Mutating an antibody Fv against a bacterial AMMECR1 domain-containing protein

This site asks a binder to handle several kinds of chemistry at once. Short strands and loops put prolines and aromatic rings, which suit nonpolar partners, close to arginines and acidic groups, which are costly to take out of water unless something replaces their hydrogen bonds. The target is a bacterial AMMECR1 domain-containing protein, possibly just one domain of it, and the binder is an antibody Fv.

Target sequence: MLAPAEPFPVSSEEDALARLRPGVDGLILSYGRRRATFLPQVWESLADPRQFLAQLKLKAGLAADFWHPELTLARYGARKWKETSTTR

Starting Fv: VH: QVQLQQPGAELVKPGTSMKLSCKASGYTFTEYNMHWVKQRPGQGLEWIGMIDPEFGVTKYNENFKSKATLTVDKSSSTAYMQFSSLTSEDSAVYYCVRNELEDGRLAFYFAYWGQGTTLTVSS VL: DIVLTQSPASLAVSLGQRATISCRASESVYSFDTDGLHWYQQKPGQPPKLLIFRASTRQSGIPVRFSGSGSRTDFTLTINPVEADDVATYYCHQTEQNPSTFGSGTKLEIK

Predicted structure:
Amino acid sequence: MLAPAEPFPVSSEEDALARLRPGVDGLILSYGRRRATFLPQVWESLADPRQFLAQLKLKAGLAADFWHPELTLARYGARKWKETSTTR
Amino acid sequence: QVQLQQPGAELVKPGTSMKLSCKASGYTFTEYNMHWVKQRPGQGLEWIGMIDPEFGVTKYNENFKSKATLTVDKSSSTAYMQFSSLTSEDSAVYYCVRNELEDGRLAFYFAYWGQGTTLTVSS
Amino acid sequence: DIVLTQSPASLAVSLGQRATISCRASESVYSFDTDGLHWYQQKPGQPPKLLIFRASTRQSGIPVRFSGSGSRTDFTLTINPVEADDVATYYCHQTEQNPSTFGSGTKLEIK
């Protein structure tokens, strides 16, 4: 089971690309009613963050180079540790 | 029918915190971003920020990042804007606004506006 | 930030005549085959009301005497013919870049 997604607020596509963690992040993309999700294992096939995001856009029915300020991202990983906090 | 219900007026003292509400109905609350807009008397409109209600993702106008916090309550379909430490400069009408997007088109526009809350910050 | 410059700041027009309101953006608001530039009407005590979205598409229920034109940086709202109900302030708005921004407004009056 996946951990709950958390907000991933980004200021631009370039900010998203710089902050994504290949091999770690699952990603949910939302734009209006269009939504798509990649699980973390997709990085094995799409290791380049730009391609990962481009393919996620295509899965949502958007152009591969699409970007807009209304587009929002959320991220999660397959649970290996629950958001670490240390004080349980 | 899409409706965004806001209290009509709020009177508060300087230095306090205040949370404005916007109750949405007539659509699926989590499918659309909610925006907030400020208008001071006789002045234009300023975009404050937005929130994606499904995942709580926020984006703010830099001028408002230290003043406002946007949240939602999904169970009641209500968006909130909380002010920190009000001053007279915060006296204004505040609108919540739902965006709209046609299928396949790429520019959002502000189709549905609340009636606005007139906030007065006065001693 | 994209600055939207509206002109004129106020406009007095006779009933039945044409009103023309200009909005100029400091940078292009065009991408992906569309302009993120919209027009609103606001009457005192009311929220803004959407008239035109994406430069030239009329919102449902808006009379055909309202029309929008232009692209990229130069946009025009035309009201023809002007009616008494059109007394209001008109704003342009861009949603191409955050922060989204509004023009300073144009107040329309009847001569």
């Amino acid at each position: 089971m996946l951990a709950p997604a958390e907000p991933f607020p980004v200021s631009s596509e370039e900010d998203a690309l710089a902050r994504l963690r290949p091999g770690v992040d699952g990603l949910i993309l939302s734009y209006g009613r269009r939504r798509a999700t990649f699980l973390p294992q997709v990085w094995e096939s799409l290791a380049d963050p730009r391609q990962f995001l481009a393919q996620l856009k295509l899965k949502a029915g958007l152009a591969a180079d699409f970007w807009h300020p209304e587009l929002t991202l959320a991220r999660y990983g397959a649970r290996k540790w629950k958001e670490t906090s240390t004080t349980r | 029918q899409v409706q965004l219900q806001q209290p009509g007026a709020e009177l508060v003292k300087p230095g306090t915190s205040m949370k404005l509400s916007c109750k949405a109905s007539g659509y699926t609350f989590t499918e659309y971003n909610m925006h907030w807009v400020k208008q001071r008397p006789g002045q234009g409109l300023e975009w404050i920020g937005m929130i994606d209600p499904e995942f709580g993702v926020t984006k703010y106008n830099e001028n408002f990042k230290s003043k406002a916090t946007l949240t939602v309550d999904k169970s009641s379909s209500t968006a909130y804007m909380q002010f920190s430490s009000l001053t007279s400069e915060d006296s204004a009408v505040y609108y919540c606004v739902r965006n709209e997007l046609e299928d396949g088109r790429l520019a959002f526009y502000f189709a549905y506006w609340g009636q606005g809350t007139t906030l007065t910050v006065s001693s | 930030d994209i600055v939207l410059t509206q002109s004129p700041a106020s406009l007095a027009v006779s009933l039945g005549q044409r009103a023309t309101i200009s909005c100029r953006a400091s940078e292009s608001v065009y991408s992906f085959d569309t302009d993120g530039l919209h027009w609103y009407q606001q009457k005192p005590g009311q929220p803004p009301k959407l008239l035109i979205f994406r430069a030239s598409t009329r919102q449902s229920g808006i009379p055909v005497r309202f029309s929008g034109s232009g692209s990229r940086t130069d946009f025009t709202l035309t009201i023809n013919p002007v009616e008494a109900d059109d007394v209001a302030t008109y704003y342009c708005h861009q949603t191409e870049q955050n922060p989204s921004t509004f023009g300073s407004g144009t107040k329309l009056e009847i001569k």

Every structure and effect described here comes from computational prediction, and none is measured. Numbering runs sequentially along each chain and follows no antibody scheme. Binder residues are marked VH or VL, and unmarked residues belong to the target. Each mutant is made from, and compared with, the best design so far, which I call the parent.

1. VH V57N. The predicted outcome is a large loss of affinity. In the parent, VH Val57 in CDR-H2 lies against Pro7, Pro9 and Thr72. Proline rings offer mostly hydrocarbon, so an amide here would probably give up water and get little back. The mutant has no reliable docked structure, so this is an inference from the parent's contacts.

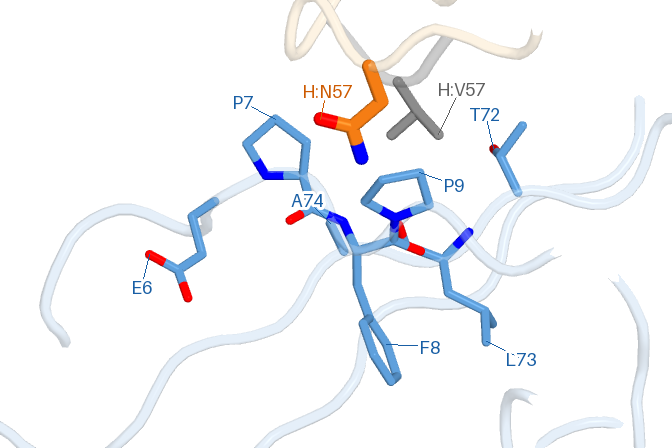
VH V57N laid onto the parent's pose near Pro7, Pro9 and Thr72, with the old side chain gray, the new one orange and target residues blue. Only one of the repeated predictions is pictured each time, with dashes for its possible hydrogen bonds; some don't hold up in repeat predictions, and the text doesn't count them.

2. With VH T30Y, the modelled binder holds the target much less firmly. VH Thr30 in CDR-H1 only grazes Arg35, and the mutant cannot be placed with confidence. So faint a contact does not explain the drop. A bulky ring might disturb the loop itself, but that is a guess.

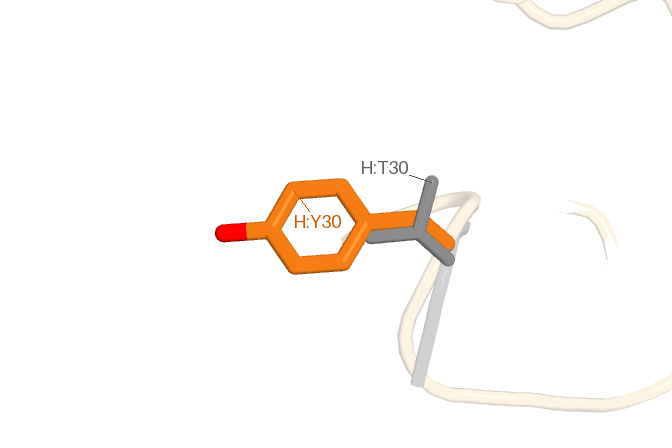
VH T30Y, with no target residue close enough to be drawn.

3. For VH M50Q+V57M+D103W, predicted affinity is far below the parent's. VH Met50 originally rests against Glu70 and VH Val57 covers the proline patch, while VH Asp103 in CDR-H3 has no lasting contact. The mutations make the first more polar, the second longer and the third much bulkier. No dependable binding mode emerges, and the blame cannot be divided among them.

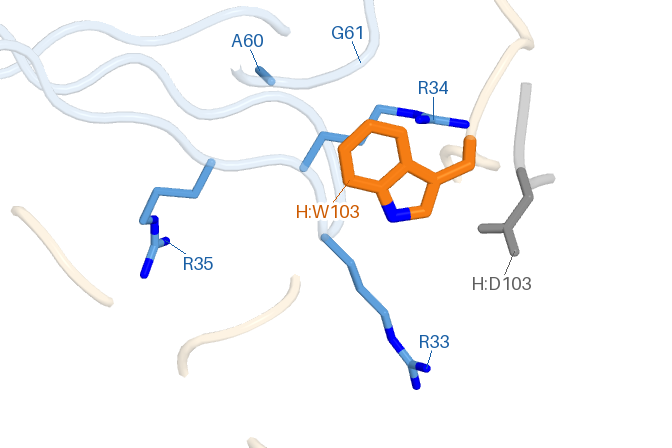
VH D103W laid onto the parent's pose, near Arg33, Arg34 and Arg35.

4. According to the model, VH F108L leaves binding about the same. VH Phe108 in CDR-H3 spreads across Tyr31, Gly32, His68 and Glu70, whereas leucine reaches only Glu70. Elsewhere, VH Asn99 closes up on Glu70 and VH Val57 slips off Pro9. The ring looks important from its contacts, yet a smaller nonpolar side chain apparently does about as well. With no gain, the parent stays.

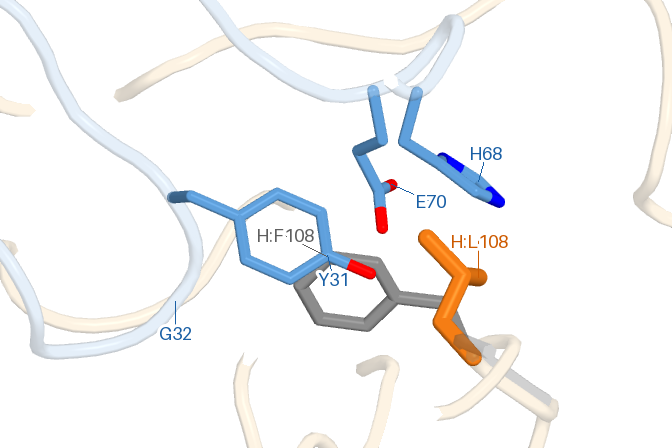
VH F108L beside Tyr31, Gly32, His68 and Glu70.

5. VH L106I makes the Fv bind much as before in the prediction. VH Leu106, also in CDR-H3, touches Tyr31 and Phe66 and hydrogen bonds to Tyr31 through its own backbone. Isoleucine keeps only the Phe66 contact. Either the Tyr31 interactions add little here, or having a greasy side chain against Phe66 is what mainly counts. The leucine is kept.

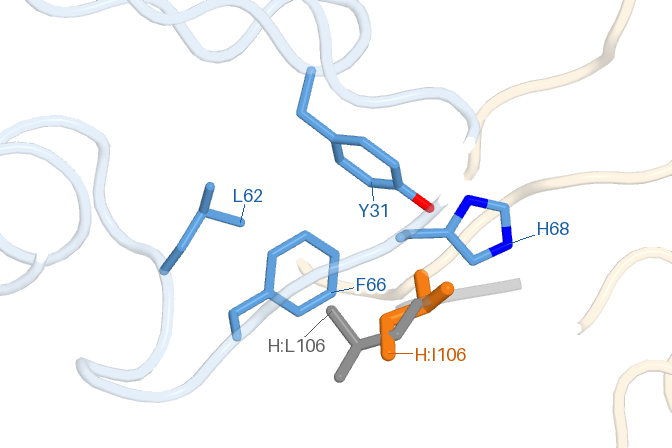
VH L106I among Tyr31, Leu62, Phe66 and His68.

6. Once VL N98D is made, the binder is expected to grip far more loosely than the parent. VL Asn98 in CDR-L3 sits against Pro69. Aspartate has nearly the same shape, but brings a negative charge to a proline that cannot compensate for it, one residue from acidic Glu70. That is a plausible penalty, though the model finds no trustworthy pose to check it against.

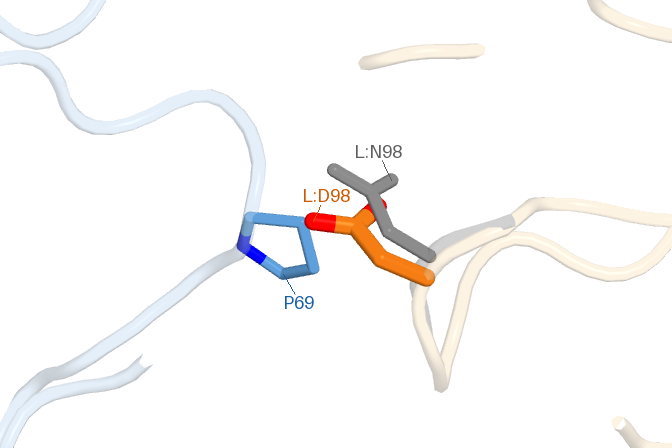
VL N98D laid onto the parent's pose next to Pro69.

7. For VL N98G, the predicted result is a large drop in affinity, again without a settled pose. Glycine removes the side chain that meets Pro69 and makes the loop more flexible. It adds no charge, so repulsion cannot be the whole story at this position. The asparagine may supply both a close fit and support for the shape of CDR-L3.

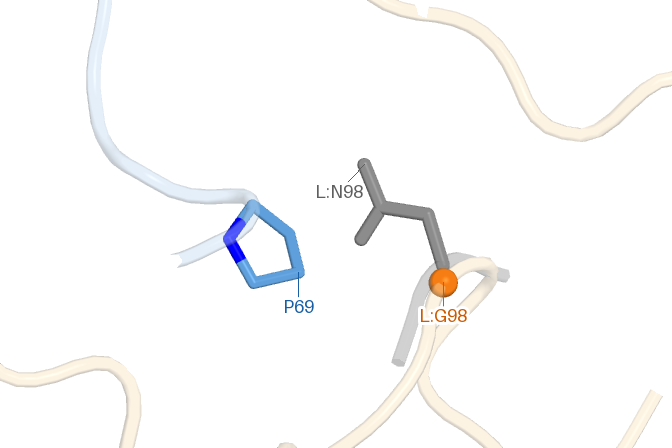
VL N98G laid onto the parent's pose next to Pro69.

8. With VH E31D+F108L plus VL N98Y, the Fv is predicted to hold on much more weakly. These mutations shorten the acid that forms a salt bridge with Arg33, trim the ring lying over Tyr31 and His68, and put a large aromatic by Pro69. The new contacts cannot be read because the docking is uncertain. VH F108L is neutral alone, which points toward the other mutations or the combination.

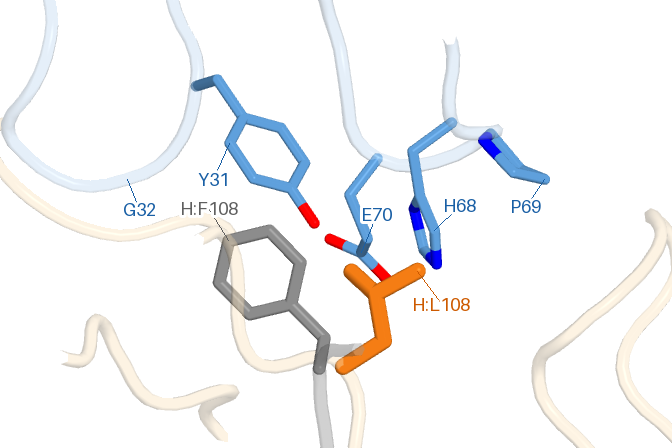
VH F108L from this mutant, laid onto the parent's pose near Tyr31, His68 and Glu70.

9. The VH N99T mutant has a higher computed affinity than the parent. VH Asn99 in CDR-H3 hydrogen bonds to Glu70, as do VH Asn33 and VH His35. Threonine preserves that bond and also packs against the glutamate, while VH Met50 loses touch with it. A hydroxyl on a compact, branched side chain probably serves this carboxylate with a snugger fit. This mutant becomes the parent.

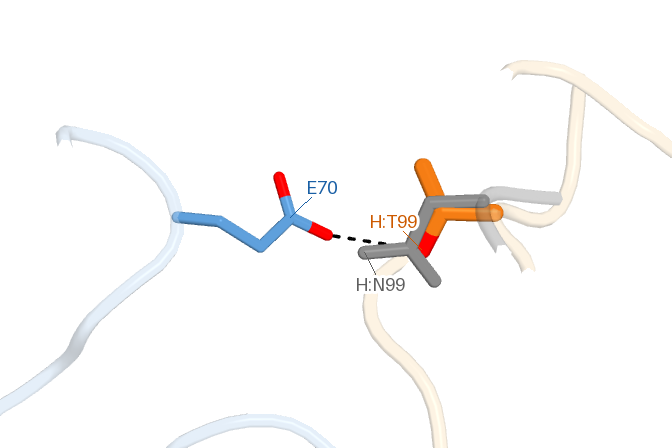
VH N99T beside Glu70.

10. In the model, VL N98Y decreases binding. Tyrosine retains the Pro69 contact and adds both packing and a hydrogen bond with Glu70, and VH Glu31 settles against Arg33. These contacts do not account for the loss. Since aspartate and glycine also fare badly, the position may depend on asparagine's particular size and polarity. The mutation is not kept.

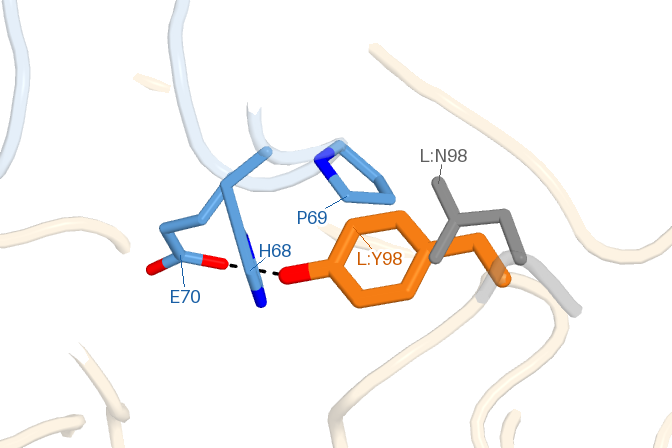
VL N98Y near His68, Pro69 and Glu70.

11. VH E31D+G104N+F108M makes the Fv bind much better, by prediction. At VH position 31, the salt bridge to Arg33 gives way to packing on that arginine. VH Gly104 only brushes Arg34, and the asparagine replacing it has no persistent contact. VH Met108 lies on His68 and Glu70, where this parent's phenylalanine covers Tyr31, Gly32 and Glu70. Unmutated residues also move in: VH Glu54 meets Arg35, VH Leu106 meets Arg34, and the VH Asp103 backbone hydrogen bonds to Arg34. The loops may be seating better along the arginine stretch, but no single mutation can take the credit. All three go into the new parent.

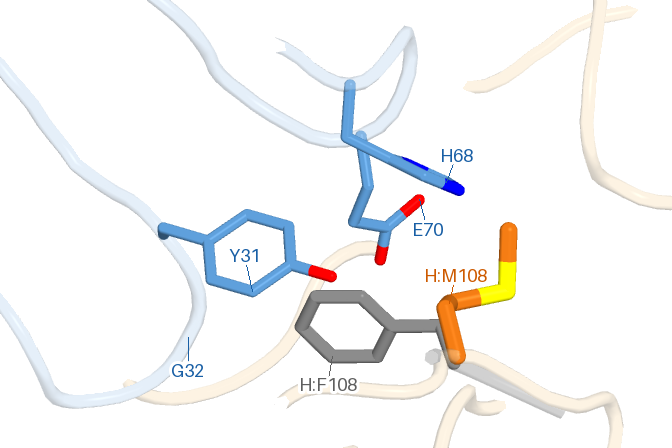
VH F108M beside Tyr31, Gly32, His68 and Glu70.

12. With VH F55G+G56A plus VL F32L in place, the predicted grip is far looser than the parent's. VH Phe55 in CDR-H2 covers Ala5, Ile28, Arg35 and Ala74, VH Gly56 just skims Pro7, and VL Phe32 in CDR-L1 leans on Asp65 and Phe66. The mutant yields no convincing complex. Removing aromatic surface from both chains is a likely cause, although alanine could also strain a turn that needs glycine.

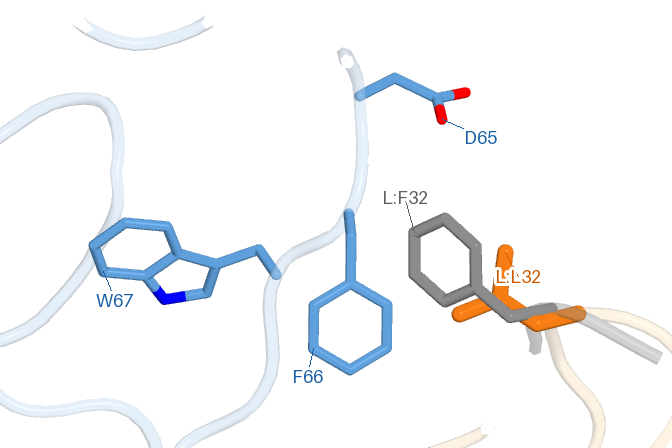
VL F32L laid onto the parent's pose near Asp65, Phe66 and Trp67.

13. VH T99N. The predicted outcome is a loss of affinity. The restored asparagine both hydrogen bonds to Glu70 and packs on it, just as threonine does. The differences appear farther away, where packing is lost between VH Asp31 and Arg33, VH Glu54 and Arg35, and VH Leu106 and Arg34. Threonine thus comes out ahead in both backgrounds and stays. Its advantage may lie in how it positions the loops, since packing on Glu70 alone does not distinguish the two here.

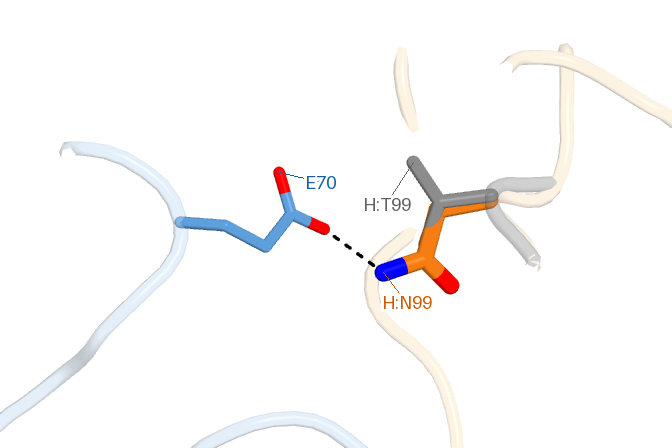
VH T99N beside Glu70.

14. With VH L101Y, the modelled binder holds the target more firmly. VH Leu101 in CDR-H3 touches Tyr31 and Gly32. Tyrosine keeps those contacts and extends to Glu70, packing on it and forming a hydrogen bond, while VH Thr99 gives up its own packing there. The ring seems to carry on the leucine's nonpolar job while delivering a hydroxyl to the carboxylate. This becomes the parent.

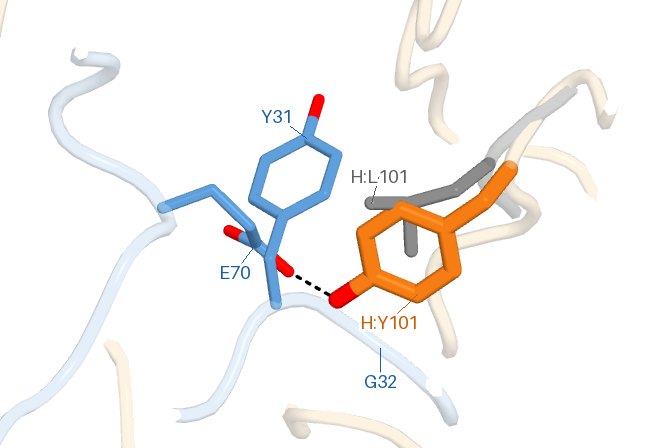
VH L101Y with Tyr31, Gly32 and Glu70.

15. For VH V57P+M108L plus VL N98L, affinity appears far lower in the prediction. VH Pro57 keeps Pro7 and Thr72 but misses Pro9, VH Leu108 trades His68 for Tyr31 while staying on Glu70, and VL Leu98 still touches Pro69. VH Asn33 loses its packing and hydrogen bond with the Glu70 side chain, as VH His35 and VH Met50 pack there instead. VH Tyr101 leaves Tyr31 and gains a bond to the Arg33 backbone. Poorer hydrogen bonding around Glu70 could contribute, but the mutations cannot be judged separately.

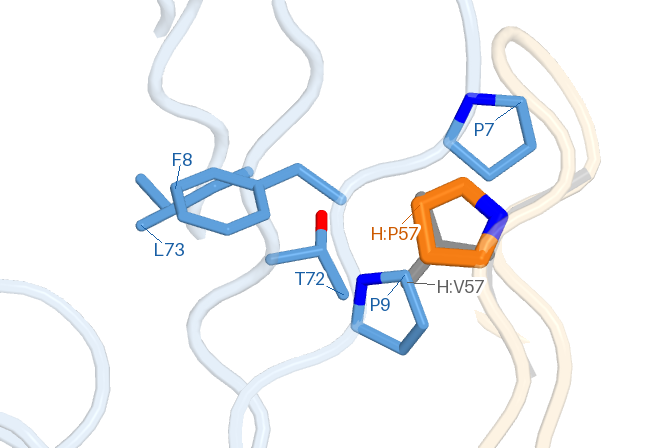
VH V57P near Pro7, Pro9 and Thr72.

16. According to the model, VH F55R decreases binding. Phenylalanine spans Ala5, Ile28, Arg35 and Ala74, whereas arginine keeps only Ala74. A flexible cation is probably a poor cover for this largely nonpolar patch, especially with Arg35 alongside. The parent is retained.

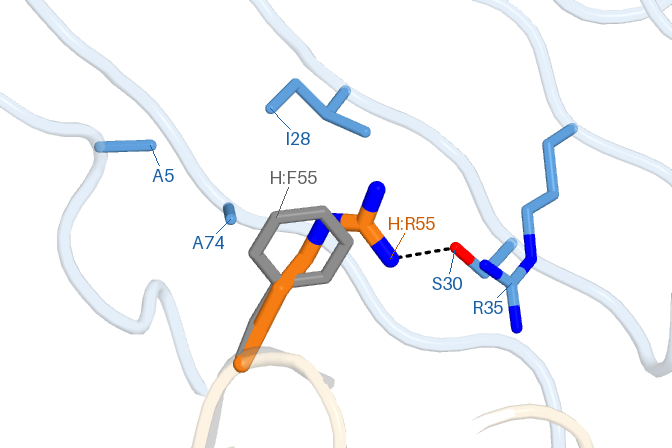
VH F55R near Ala5, Ile28, Arg35 and Ala74.

The best design overall is mutant 14, which carries VH E31D+N99T+L101Y+G104N+F108M and an unchanged VL. Its interface is modelled with confidence, and its predicted binding is far better than that of the starting Fv.

Final Fv: VH: QVQLQQPGAELVKPGTSMKLSCKASGYTFTDYNMHWVKQRPGQGLEWIGMIDPEFGVTKYNENFKSKATLTVDKSSSTAYMQFSSLTSEDSAVYYCVRTEYEDNRLAMYFAYWGQGTTLTVSS VL: DIVLTQSPASLAVSLGQRATISCRASESVYSFDTDGLHWYQQKPGQPPKLLIFRASTRQSGIPVRFSGSGSRTDFTLTINPVEADDVATYYCHQTEQNPSTFGSGTKLEIK

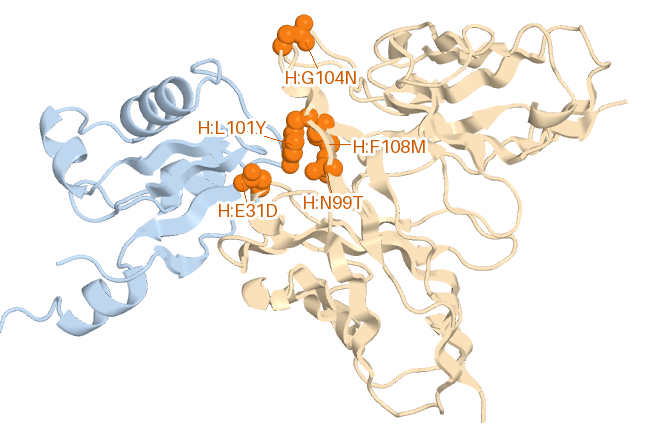
The whole final complex, with the target pale blue, the binder pale orange and the side chains that differ from the start as orange spheres.

For this target, the predictions favor surrounding Glu70 with hydrogen bond donors: VH Asn33, VH His35, VH Thr99 and VH Tyr101. The best design flanks them with nonpolar side chains, placing VH Phe55 on the Ala5, Ile28 and Ala74 patch, VH Val57 on the prolines, and VH Leu106 and VL Phe32 on Phe66. VH positions 106 and 108 allow some variation among nonpolar residues. Along Arg33 to Arg35, the favored arrangement uses VH Asp31, which forms a salt bridge to Arg33 in the final model, together with VH Glu54 and the VH Asp103 backbone. VH Asp31, VH Asn104 and VH Met108 are supported only as a set.

The predictions argue against arginine at VH position 55, asparagine at VH position 57 and tyrosine at VH position 30. They also favor leaving VL Asn98 against Pro69, since every mutant that replaces it does worse, even the one that gains a hydrogen bond to Glu70 there.